Side-chain edits in a minibinder against a BolA family regulator

The target was a BolA family transcriptional regulator from Pseudomonadota, possibly a single domain of that protein. Its site comprised a helical surface, a neighbouring strand and the loop leading into that strand.

Target sequence: MNIAQFLKDKFPDAEISADGADCSTRLLIVSSHFEGLPTLARHRLVMSSLKEQFQSGEVHALSLETKTPSEIS

Starting 83-residue minibinder: NNQQQQQKKREALKIFKEAYAEAEKKGLESAKSVLKQVMEDIEENEYINIDNILDFLEEMAEILPGEDARVLRRAIRKLRRVQ

The starting design met the target mainly through its second helix (S30, S33, Q37, D41), its third helix (I53, F56, E59, M60, I63) and the loop residue L64. All structures and effects described here were computed, and none was measured. Each step edited the best design so far, called the incumbent, and was compared with it. Edits always refer to binder positions.

The first step was S33N, and the variant was predicted to engage the target more strongly than the starting design. Like the serine, this second-helix asparagine lay against target A61 and hydrogen-bonded to the backbone of target L62, so its own contacts did not explain the gain. Elsewhere, binder E59 gained packing and a hydrogen bond with target S48. S33N was carried forward.

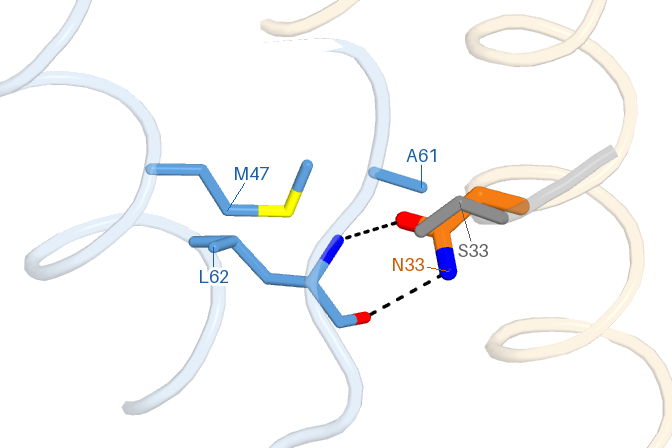
S33N near target M47, A61 and L62, with the old side chain gray, the new one orange and target residues blue. These views use one predicted model apiece and draw its polar contacts as dashes; the text goes by what most predictions agree on, which may be fewer bonds.

Under N33R+D41H+M60F+P65I, the modelled interface became much weaker. No reliable pose emerged, so the new contacts were unknown. Previously, binder N33 had bonded to the target strand, D41 had touched target L40, M60 had rested on target R44 and M47, and loop residue P65 had made little contact. Larger side chains may have crowded the interface, but no single edit could be blamed.

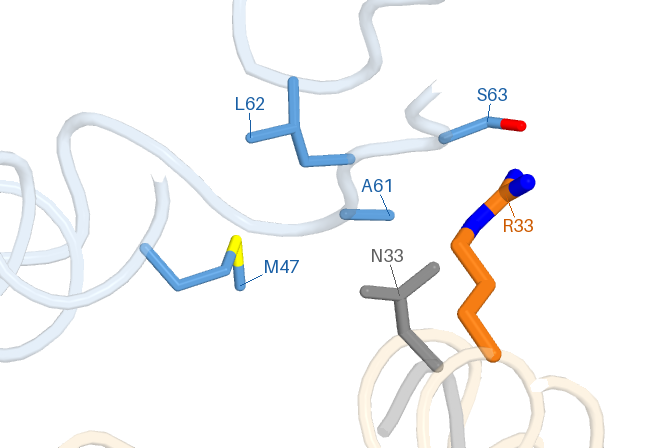
N33R near target M47, A61, L62 and S63.

The I53V+F56Q+E59D+E62L variant, edited entirely in the third helix, lost much predicted strength against the incumbent. Binder F56 had covered target L40, H43 and R44, whereas glutamine touched L40 and A41 and bonded to the latter's backbone. The shorter D59 kept the salt bridge to target R44 but no longer reached S48. Binder positions 53 and 62 stayed peripheral, while N33 and Q37 lost their hydrogen bonds. A new polar bond apparently could not offset these combined losses.

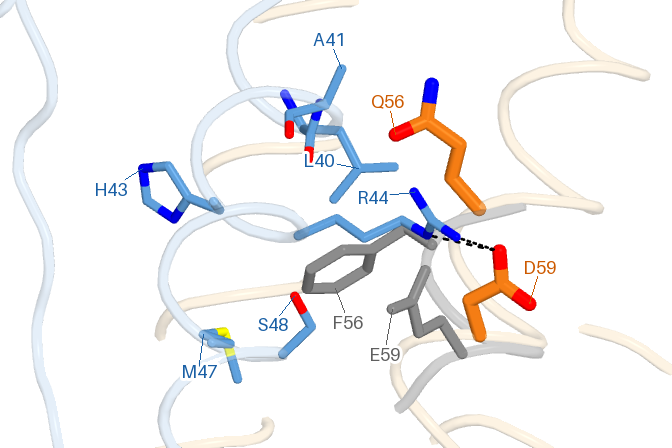
F56Q and E59D near target L40, A41, H43, R44, M47 and S48.

The S30Q+D41S+I63Y+L64F variant was expected to bind far less strongly. Binder I63, at the end of the third helix, had nestled among target M47, S48, K51 and F54; tyrosine kept only S48 and K51. Binder F64 still touched target F54, but the main chain at both 63 and 64 lost its bonds to target Q55. Binder Q30 touched target H60 without the serine's hydrogen bond, and S41 remained on target L40. The two rings may have fitted poorly where aliphatic side chains had sat.

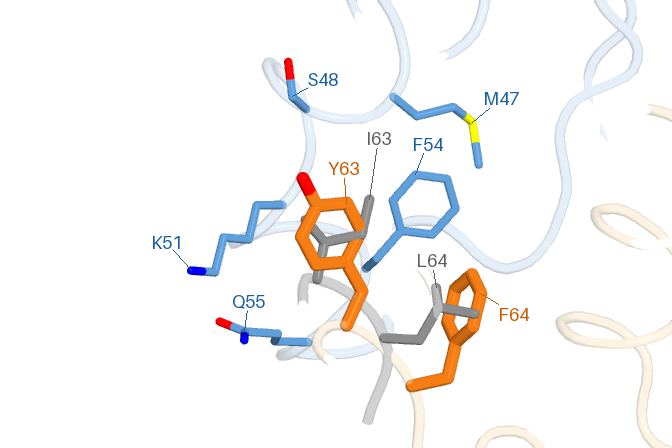
I63Y and L64F near target M47, S48, K51, F54 and Q55.

As a result of Q37K, predicted affinity decreased. The glutamine had hydrogen-bonded to target H43, whereas lysine lay against H43 and formed a salt bridge with target E65. Binder S30 and N33 also changed partners, with N33 giving up the backbone of target L62 for H43. In this setting, the new charge pair seemingly did not pay for the rearrangement.

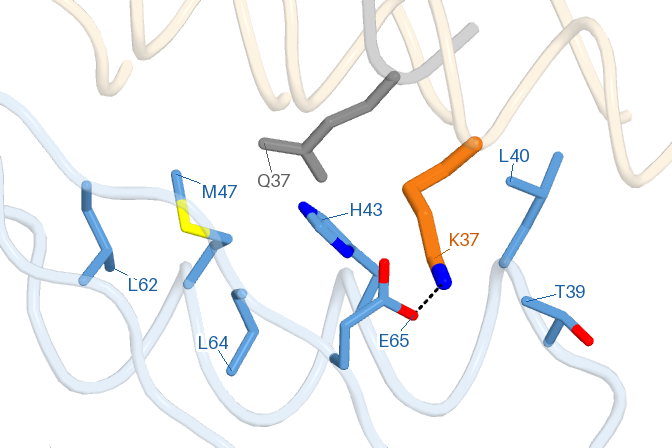
Q37K near target H43, L62, L64 and E65.

The I63H variant was computed to bind much less strongly than the incumbent. Histidine kept target S48 and K51 but lost the hydrophobic M47 and F54, along with the main-chain bond to Q55. Binder E59, M60 and L64 each lost a contact too. This isolated edit suggested that a flat, polar ring could not replace isoleucine's nonpolar bulk here.

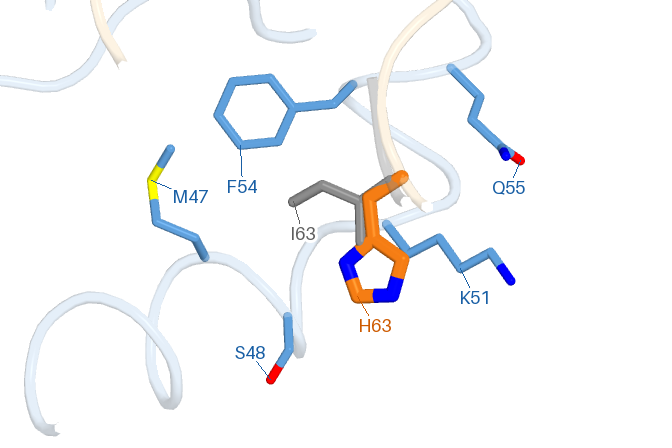
I63H near target M47, S48, K51, F54 and Q55.

The L64Y variant engaged the target far more weakly in the prediction. Tyrosine still touched target F54 but lost leucine's main-chain bond to Q55. Binder E62 gained bonds to target K51 and Q55, while E59 lost its salt bridge to R44 and S30 its bond to H60. These scattered changes suggested that the larger loop residue had shifted the binder's seating.

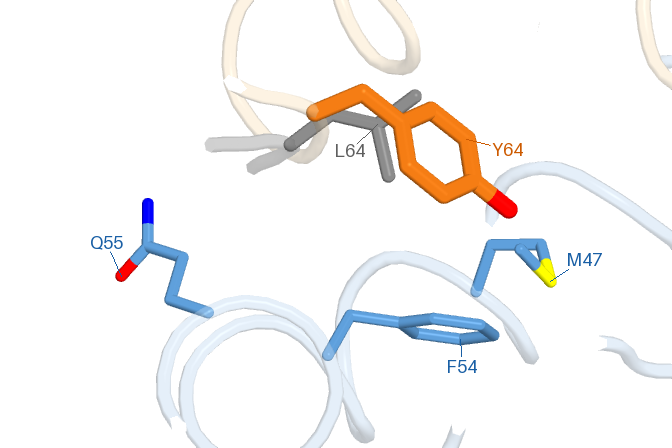
L64Y near target M47, F54 and Q55.

Under M60S, the computed interface became weaker. The third-helix methionine had packed against target R44 and M47, but serine only grazed M47, and binder E59 lost its bond to target S48. The small polar residue probably left that space underfilled.

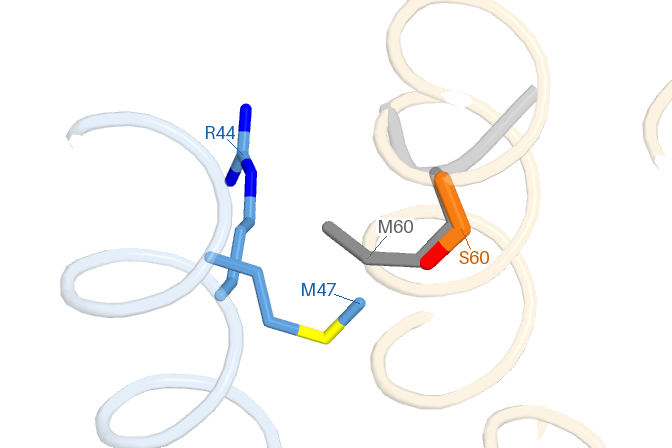
M60S near target R44 and M47.

The interaction made by V38F+I53M+F56Y+I63V lost much of the incumbent's predicted strength. Binder F38, in the second helix, gained packing on target L40, while M53 remained marginal. Binder Y56 exchanged target H43 for M47, and V63 kept target K51 and F54 but lost M47 and S48. Binder N33 and Q37 also lost their hydrogen bonds. Valine may have been too short, although its effect was not isolated.

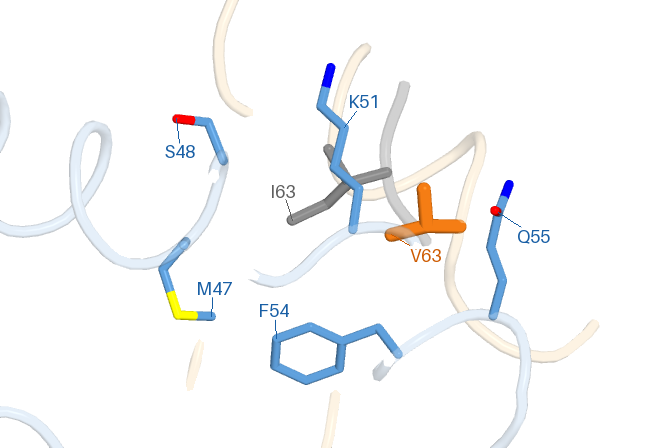
I63V near target M47, S48, K51, F54 and Q55.

The F56L+E59K+M60R+I63T variant was expected to bind far less strongly, and it could not be placed with confidence. All four original residues had faced the target's helical surface. Plausibly, the new positive charges were repelled by target R44, formerly the partner of binder E59, while the smaller residues at 56 and 63 offered less nonpolar surface.

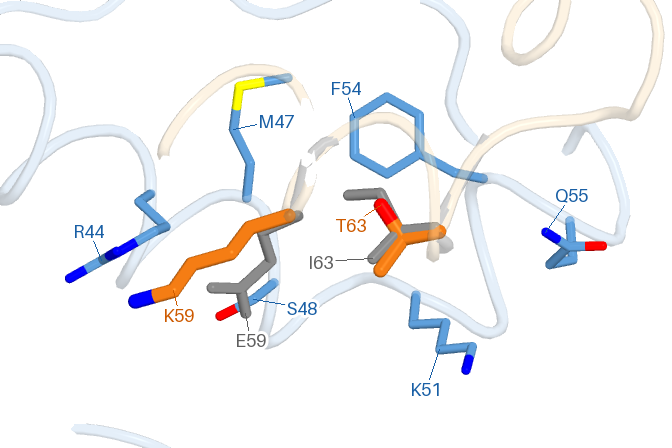
I63T and E59K, laid onto the incumbent's pose, near target R44, M47, S48, K51, F54 and Q55.

With E29D+F56Y+L64M+P65Q, predicted affinity decreased. Binder Y56 kept target L40 and R44 but again lost H43. Binder M64 gave up target F54 and Q55 and only brushed M47, whereas Q65 gained packing and a hydrogen bond with Q55. Position 29 stayed peripheral. The lost packing may have outweighed the new polar contact.

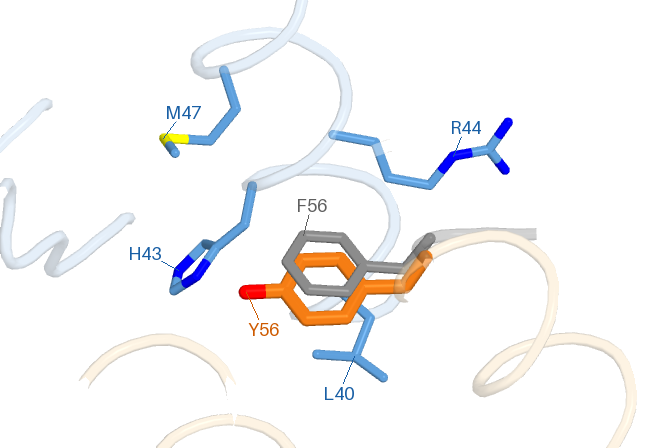
F56Y near target L40, H43, R44 and M47.

The S30T+V34T+Q37K+D41A variant, edited entirely in the second helix, was computed to bind more strongly than the incumbent. Binder T30 packed on target F54 and bonded to the backbone of L62 instead of H60. Binder N33 moved along the strand to touch target S63 and bond to the backbone of target L64, and binder P65 came to rest on target F54. Binder K37 paired with target E65, A41 stayed on target L40, and T34 made little contact. Since Q37K alone had been unfavorable, the gain presumably depended on one or more of its companions. All four edits were carried forward.

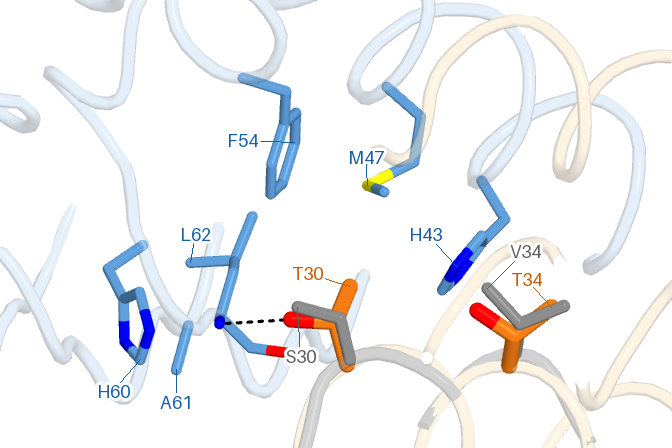
S30T and V34T, with the old binder laid onto the new pose, near target H43, M47, F54, H60, A61 and L62.

The N33T variant was predicted to engage the target less strongly than the new incumbent. Threonine touched target S63 and L64 and hydrogen-bonded to S63, but lost asparagine's bond to the L64 backbone. In this pose, the longer amide seemed better able to reach the strand's main chain.

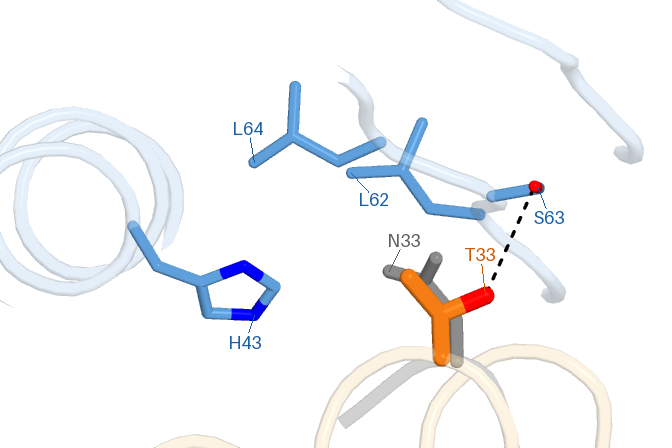
N33T near target H43, L62, S63 and L64.

Under F56N, the modelled interface became much weaker, and no dependable pose remained. The phenylalanine had spanned target L40, H43 and R44. An aromatic ring can pack against leucine, histidine and the long arm of arginine together, which a small polar amide probably could not do.

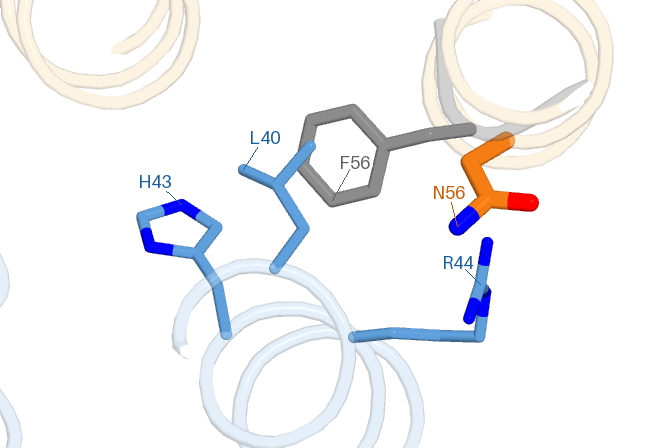
F56N, laid onto the incumbent's pose, near target L40, H43 and R44.

The T30D+F56I+E59D+I63D variant lost much predicted strength and also lacked a trustworthy pose. It put negative charges at two positions that had packed on target F54, removed the ring at 56 and shortened the partner of target R44. The cost of burying charge may have contributed, but the effects could not be separated.

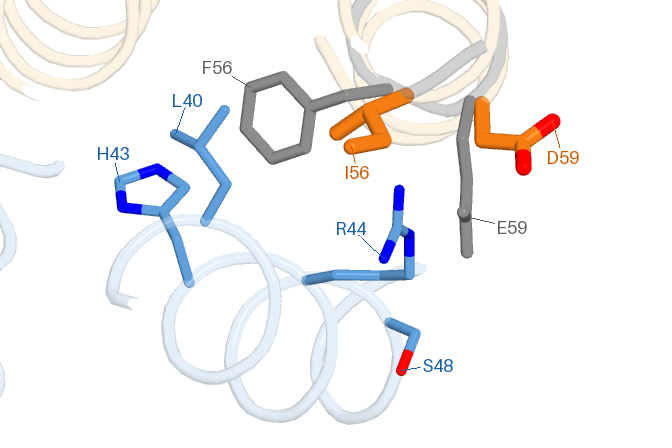
F56I and E59D, laid onto the incumbent's pose, near target L40, H43, R44 and S48.

The E62D variant was expected to bind about as strongly as the incumbent. Either acid at this third-helix position made only glancing contact with target K51 and Q55, which may explain why length mattered little. The edit was not retained.

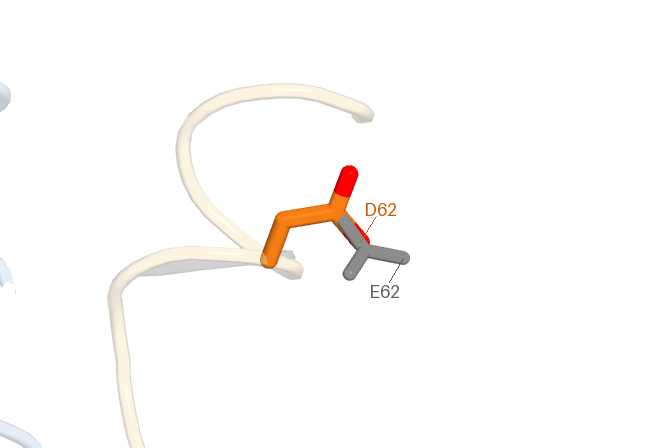
E62D, with no target residue close enough to be drawn.

The best design overall carried S30T+S33N+V34T+Q37K+D41A. It had a confidently modelled interface and was predicted to bind far more strongly than the starting design.

Final sequence: NNQQQQQKKREALKIFKEAYAEAEKKGLETAKNTLKKVMEAIEENEYINIDNILDFLEEMAEILPGEDARVLRRAIRKLRRVQ

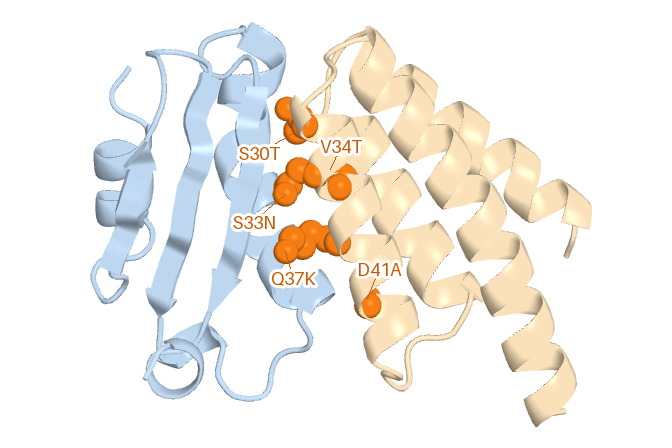
The final complex, with the target pale blue, the binder pale orange and side chains that differ from the start as orange spheres.

Against the target's helical surface, the predictions favored a largely nonpolar binder face: phenylalanine at 56 over target L40, H43 and R44, methionine at 60 over R44 and M47, isoleucine at 63 among M47, S48, K51 and F54, and leucine at 64 against F54. Each was supported by an isolated edit. Binder E59 supplied a salt bridge to target R44, but was never varied alone. Along the target strand, the predictions favored asparagine at 33, bonding to the backbone. Threonine at 30 and lysine at 37, the latter paired with target E65, were favored only as part of a group with T34 and A41. They argued against small polar residues at 56 and 60, rings at 63 and 64, and assuming that an added salt bridge or hydrogen bond would by itself strengthen the interface.